# Fitting a helical minibinder to a bacterial acylphosphatase

How can one binder satisfy a site that mixes exposed backbone, charged side chains and greasy rings? Polar groups need partners to replace the water they lose, while nonpolar surfaces need a close fit. The target here is a bacterial acylphosphatase, and the binder has 94 residues.

Target sequence: MKQYHIIVSGIVQGVGFRYFTLLTAKDYDIHGWVRNLVNGDVEIVAQGTEEALDHFLGKIRIGPKYSRINHVEVNTQVATEYKNFTIK

Starting binder: SEELAEKIREKFIESADAIKNGDFEKAKKILKEIIELAGDNEELKDELADGVNLIKGKIDEVEAKEDLSEKEKSEEVSKIVNLTIKIPDELLKQ

Backbone model:
Amino acid sequence: MKQYHIIVSGIVQGVGFRYFTLLTAKDYDIHGWVRNLVNGDVEIVAQGTEEALDHFLGKIRIGPKYSRINHVEVNTQVATEYKNFTIK
Amino acid sequence: SEELAEKIREKFIESADAIKNGDFEKAKKILKEIIELAGDNEELKDELADGVNLIKGKIDEVEAKEDLSEKEKSEEVSKIVNLTIKIPDELLKQ
């Protein structure tokens, strides 16, 4: 079980990114949360198996149709317990 | 307000019904109406745009796919719409 802290930069707010992330998390059994940051980025905490997180990140790097992703920063965190995935 | 949140939820539900029936043009019209309900509230407009643009983007994506039936197109878009119905619930708790 691993946990990632993810920052996504680009045209990523107002394009369905948080809901795309929620759908993707449900598909791969990822727990955690997603939120918009004041600077225009999207912040994600994602917890799951290493294989599930690899699939999840692959989809996140693509994003929804109207997004444009410039950068995805991923850092490993100490895992805490999450029971679902939410939009903050 | 509670009244506004309920009206927005009803509009998302109407768009979901249109999508289930394969009427993507009707769905896009309803989605435009959802944005208009925000009026001058830029924060609300940004929240609604997130959900609306996810749905519109998915419609555009599936309409470009020649290998999907009309039913399959409706089913793919419907999954996304069902998640966006929850947006007004969060607004209602403010």

All structures and outcomes are computed, and none was measured in an experiment. Substitutions always refer to the binder, and each variant is compared with its parent, the best design so far.

## Helix 3 and the target's loops

Binder L54 rests against target G16, Y19 and F20, while K56 only grazes target Y66. What does L54F/K56L do?

Prediction: The modelled interaction gets stronger, and this variant becomes the parent. F54 keeps the same partners. L56 packs against target Y66 and makes a backbone hydrogen bond with it, and binder D60 gains packing there too. Better coverage of the target's rings is a likely reason, though the substitutions share the credit.

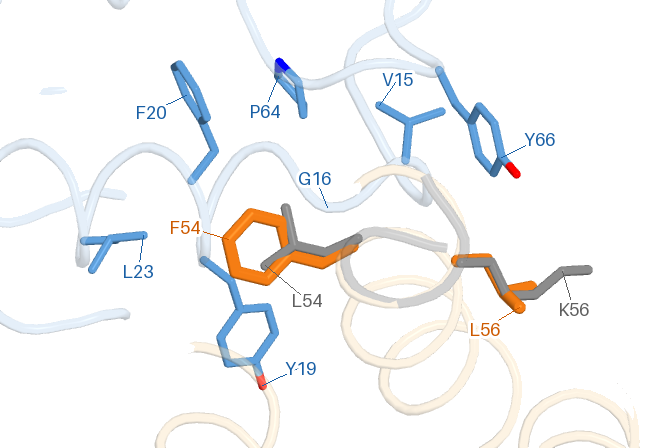
L54F/K56L near target Y19, F20 and Y66, with old side chains gray, new ones orange and target residues blue. In every panel, a dashed line is a polar contact in that particular model; the description keeps to bonds found in a majority of the models.

Binder N53 hydrogen-bonds to the backbone of target G14 and lies against V15 and Y66; binder I80 brushes target L23. How does N53S/I80R fare?

Prediction: It ranks lower. S53 keeps the hydrogen bond and target V15, but both it and binder D60 lose their packing on Y66. R80 finds no steady partner. Serine may be too short to span both target loops.

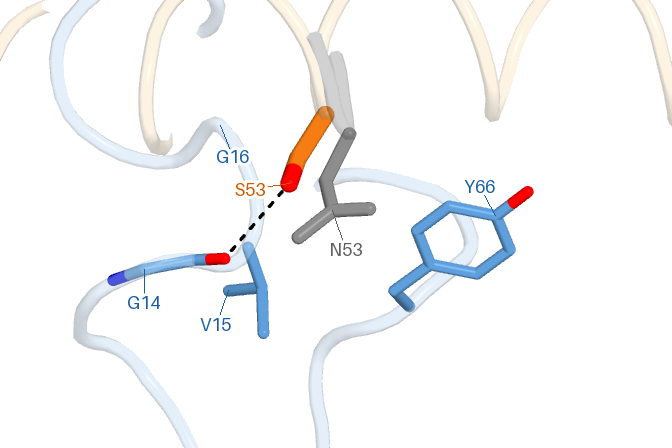
N53S with target G14, V15, G16 and Y66.

Binder F54 covers target G16, Y19 and F20, and L56 meets target Y66. What follows from F54W/L56I?

Prediction: Predicted affinity falls sharply. W54 touches target Y19, F20, L23 and P64 but leaves G16. I56 has no stable contact, and binder N53 and D60 stop packing on target Y66. The larger ring or the branched isoleucine may shift the helix.

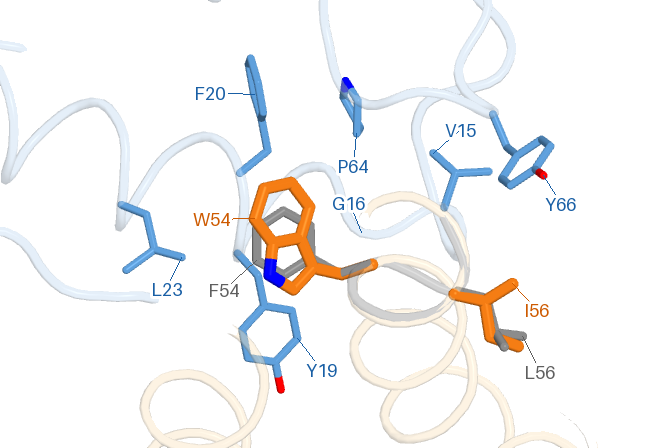
F54W/L56I with target G16, Y19, F20, L23, P64 and Y66.

## Around target R18 and Y19

Binder E47 forms a salt bridge with target R18, and T84 skims target Y19. What is the effect of E47I/T84V?

Prediction: Predicted affinity rises, and both substitutions join L54F/K56L in the parent. I47 and V84 each pack on target Y19. Binder D46 takes up a salt bridge and a backbone hydrogen bond with target R18, while binder D50 gains a bond to the R18 backbone and loses packing on target G14. The pair apparently adds nonpolar cover while the arginine stays paired.

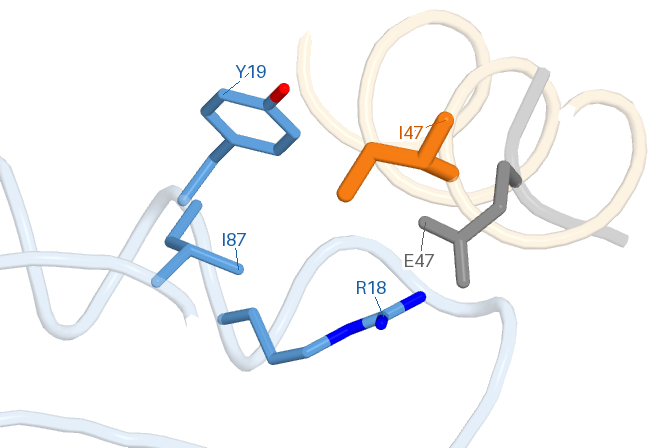
E47I with target R18, Y19 and I87.

In this parent, binder F54 spans target G16, Y19, F20, L23 and P64, and A49 lightly touches target G14. Where does A49S/F54M rank?

Prediction: It ranks far lower. M54 loses target F20 and P64, and S49 holds no steady contact. Binder I47 also leaves target Y19, and N53 leaves target Y66. A flexible chain probably fills this space less well than a flat ring.

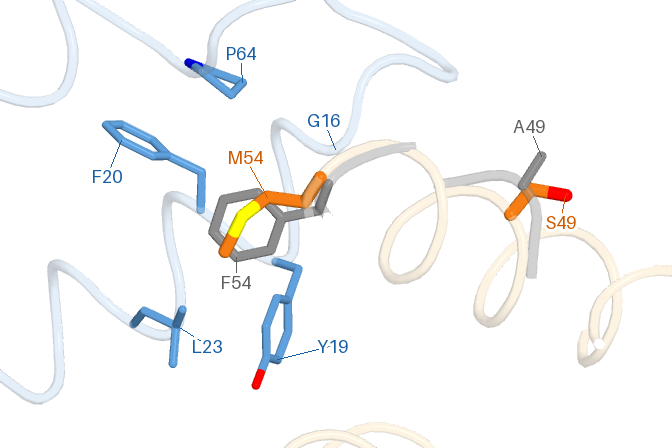
F54M/A49S with target G16, Y19, F20, L23 and P64.

Binder D50 hydrogen-bonds to the target backbone from V15 through R18 and pairs with the R18 charge. Binder L83 lies against target Y19, L22, L23 and K26. What happens with D50E/L83K?

Prediction: The modelled interaction gets much weaker. E50 keeps the salt bridge, but its backbone partners are now only target G14 and R18. K83 pairs with target D27 and retains only L23 for packing. Aspartate's shorter reach seems to suit the loop, although the loss of leucine may matter too.

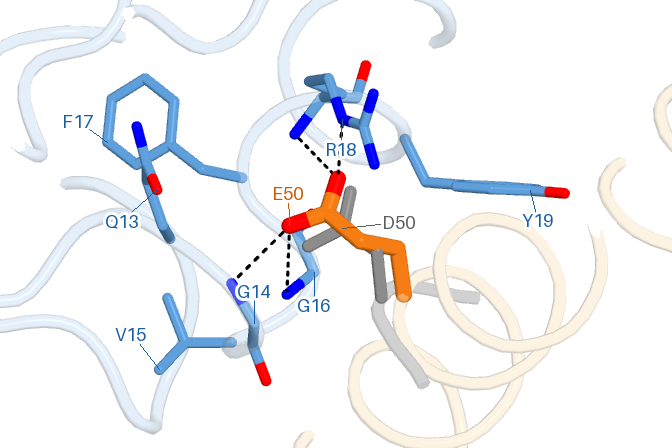
D50E beside the target segment from Q13 to Y19.

Binder K29, in helix 2, has no steady target contact, whereas F54 sits among the target's rings. How does K29E/F54N compare?

Prediction: Predicted affinity falls. N54 hydrogen-bonds to the backbone of target G16 and packs on G16 and Y19, but loses F20, L23 and P64. E29 also lacks a partner, so lost packing around position 54 is the likelier cause.

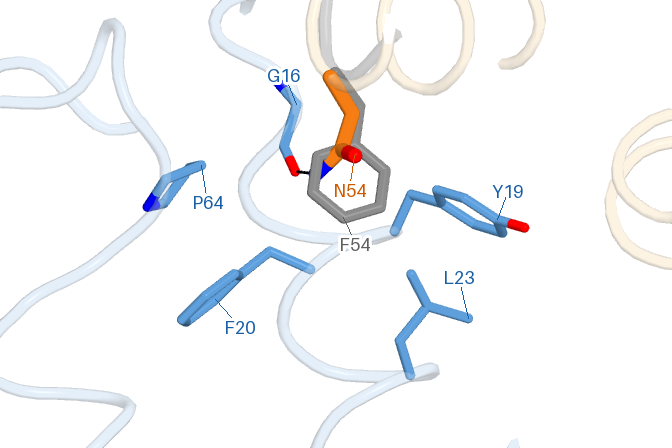
F54N with target G16, Y19, F20, L23 and P64.

Binder N53 links target G14, V15 and Y66, and binder I87 leans on target Y19. What comes of N53G/I87M?

Prediction: The variant ranks much lower. G53 loses the hydrogen bond and scarcely reaches target V15 or Y66, while M87 still meets target Y19. Glycine removes a useful side chain and may also loosen the helix.

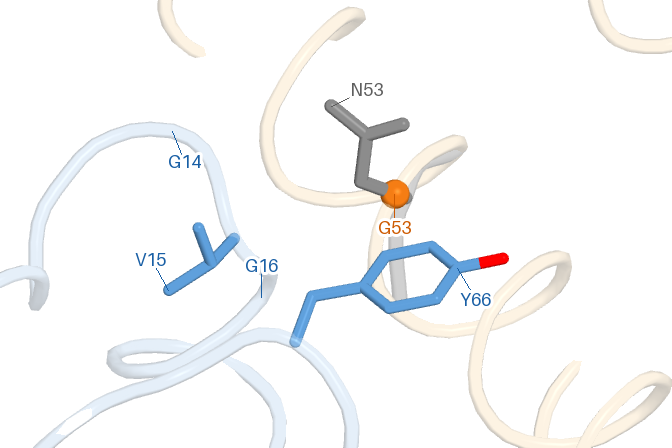
N53G with target G14, V15, G16 and Y66.

## Helices 3 and 4 along the nonpolar surface

Binder L56 packs and makes a backbone hydrogen bond with target Y66; binder E90 has no lasting contact. What does L56P/E90K change?

Prediction: It ranks far lower, and the complex cannot be modelled with confidence, so no new contacts can be assigned. Proline lacks the amide hydrogen that a helix needs and plausibly distorts helix 3.

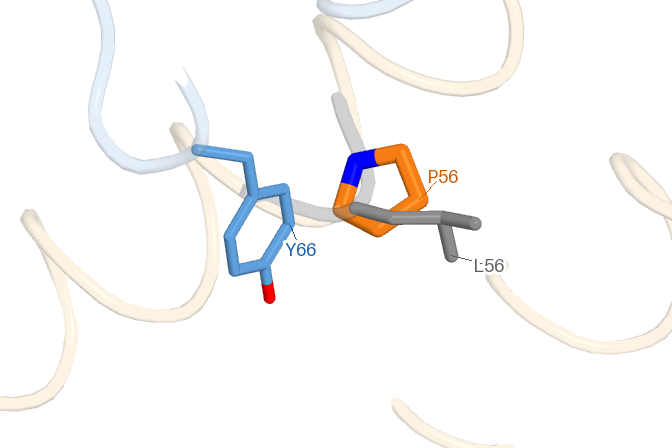
L56P with target Y66.

Binder I47 touches target Y19, and L83 reaches target Y19, L22, L23 and K26. What results from I47V/L83I?

Prediction: The modelled interaction gets weaker. V47 only brushes target R18 and Y19, and I83 loses L22 and K26. Binder D46 and D50 also lose their backbone hydrogen bonds with target R18. Both positions stay nonpolar, which suggests that length and branching matter.

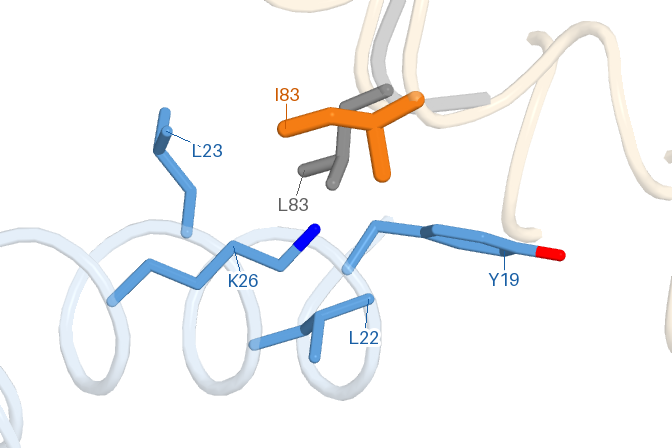
L83I with target Y19, L22, L23 and K26.

Binder G51 is at the edge of contact with target Y19, and V84 packs against that ring. How does G51L/V84W turn out?

Prediction: Predicted affinity falls steeply. L51 meets target Y19, and W84 meets Y19 and L23. However, binder I47 leaves target Y19, F54 leaves target P64, and L56 loses its hydrogen bond with target Y66. The added bulk seems to displace existing contacts.

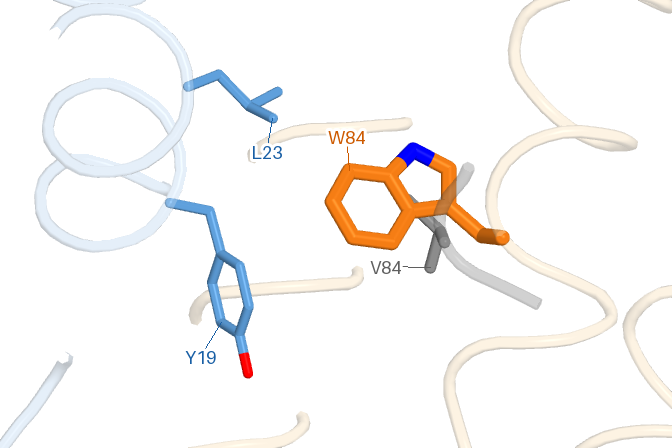
V84W with target Y19 and L23, the old binder laid onto the new pose.

## The middle of helix 3

Binder D50 engages the target's loop backbone and R18, while F54 covers the neighboring nonpolar patch. What is expected of D50Q/F54N?

Prediction: It ranks much lower, with no reliable pose. Removing the charge and the ring together probably undermines adjacent anchors, but their shares cannot be separated.

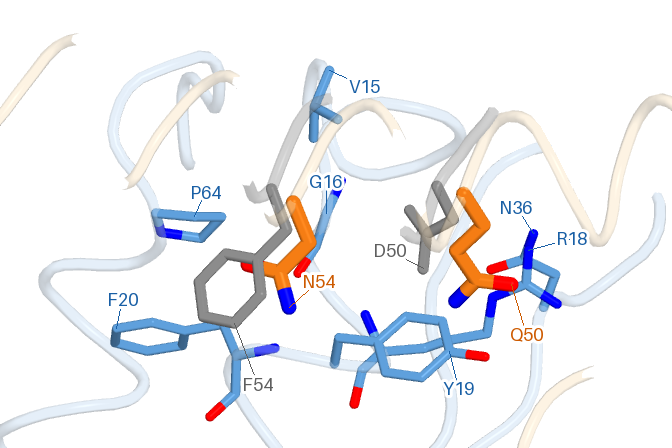
D50Q/F54N laid onto the parent's pose, with target V15, G16, R18, Y19, F20 and P64.

Binder L56 lies on target Y66, and G57 makes glancing contact with target K65 and Y66. What about L56A/G57S?

Prediction: Predicted affinity falls. A56 and S57 both pack on target Y66, but the hydrogen bond from position 56 disappears, as does packing by binder N53 on that ring. The small side chains may support the tyrosine less well than leucine does.

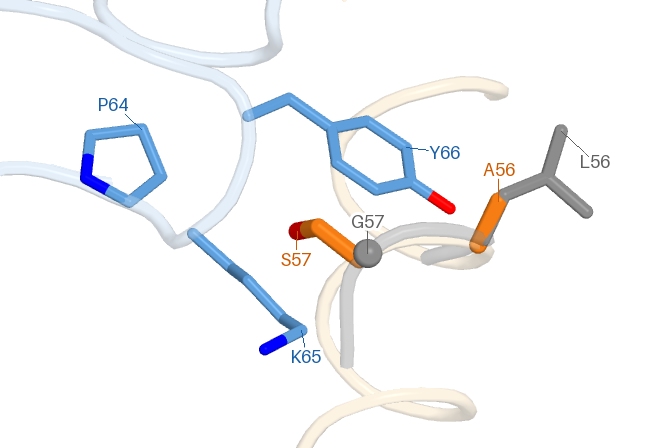
G57S/L56A with target P64, K65 and Y66.

Binder N53 bonds to the backbone of target G14, and F54 extends from target G16 to P64. How does N53D/F54L perform?

Prediction: The modelled interaction gets far weaker. D53 retains only target V15, L54 retains only target Y19 and F20, and binder L56 detaches from target Y66. Aspartate cannot donate a hydrogen bond as asparagine can, which may compound the reduced packing.

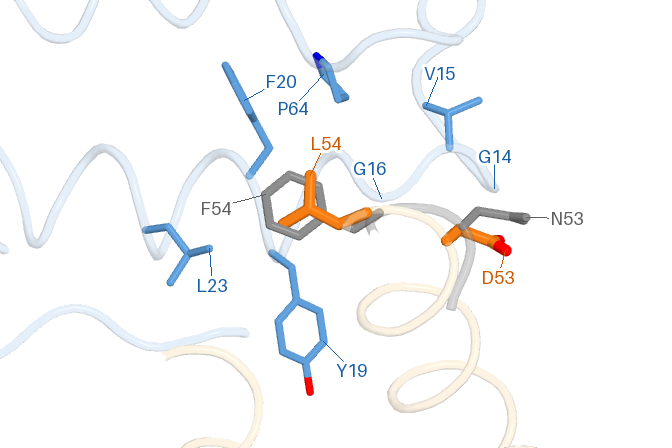
F54L/N53D with target G14, V15, G16, Y19, F20, L23 and P64.

Binder D60 hydrogen-bonds to and packs on target Y66, while F54 occupies the patch around target F20. Where does F54L/D60E land?

Prediction: It ranks far lower. E60 preserves both interactions with target Y66, but L54 again loses target G16, L23 and P64, and binder L56 loses its hydrogen bond. This points toward the missing ring, without excluding a cost from E60.

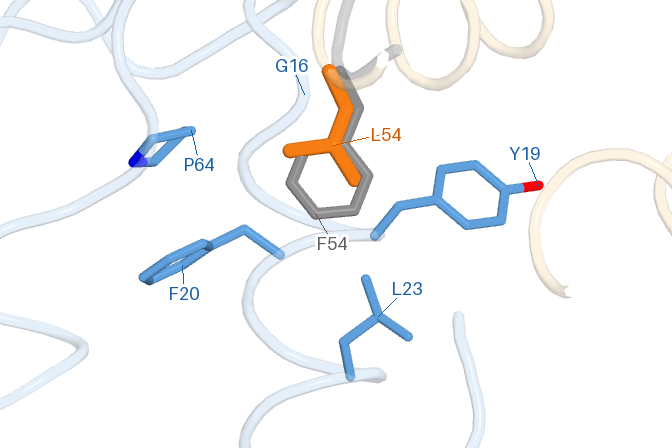
F54L with target G16, Y19, F20, L23 and P64.

## The rim of the interface

Binder A49 grazes target G14, and K79 forms a salt bridge with target D27. What does A49S/K79H do?

Prediction: Predicted affinity is about unchanged, and the parent stays. S49 still skims target G14, while H79 gives up the salt bridge and brushes target L23. That charge pair seems to add little. The tolerance of S49 here also points to F54M as the main cost in A49S/F54M.

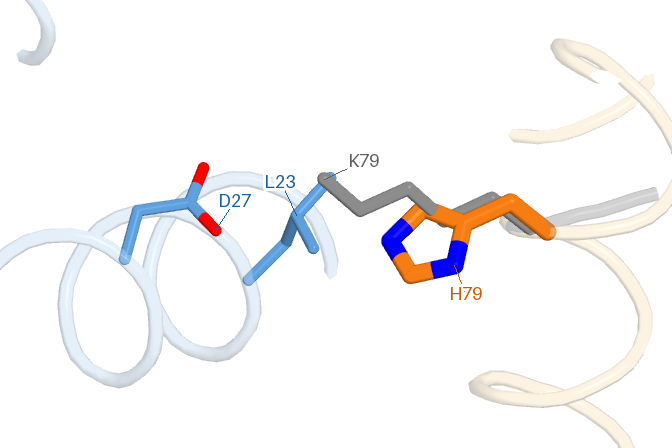
K79H with target L23 and D27.

## What this target wants

The best design carries E47I/L54F/K56L/T84V. It ranks far higher than the start, and its predicted interface is confident.

Final binder: SEELAEKIREKFIESADAIKNGDFEKAKKILKEIIELAGDNEELKDILADGVNFILGKIDEVEAKEDLSEKEKSEEVSKIVNLVIKIPDELLKQ

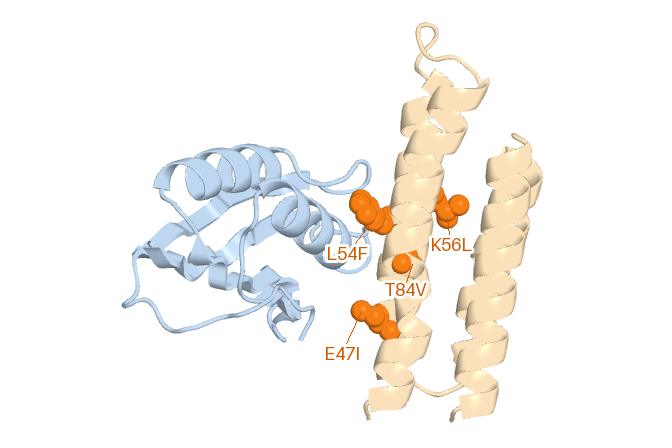
The final complex, with the target pale blue, the binder pale orange and side chains that differ from the start as orange spheres.

The predictions favor a precise polar anchor beside fitted nonpolar packing, though the paired substitutions leave individual contributions uncertain. Binder D50 offers a short carboxylate to the backbone of target V15 through R18, D46 also pairs with target R18, and N53 bonds to target G14. Phenylalanine is the preferred binder residue at 54, spanning target G16, Y19, F20, L23 and P64. Binder I47, L83, V84 and I87 surround target Y19 with aliphatic side chains, while binder L56 and D60 give target Y66 both packing and hydrogen bonds.

The predictions disfavor lengthening or neutralizing binder D50, replacing F54, trimming I47, N53 or L56, and adding bulk at 51 and 84 together. They also argue against proline within helix 3 and against trading the packing of L83 for a salt bridge at the rim.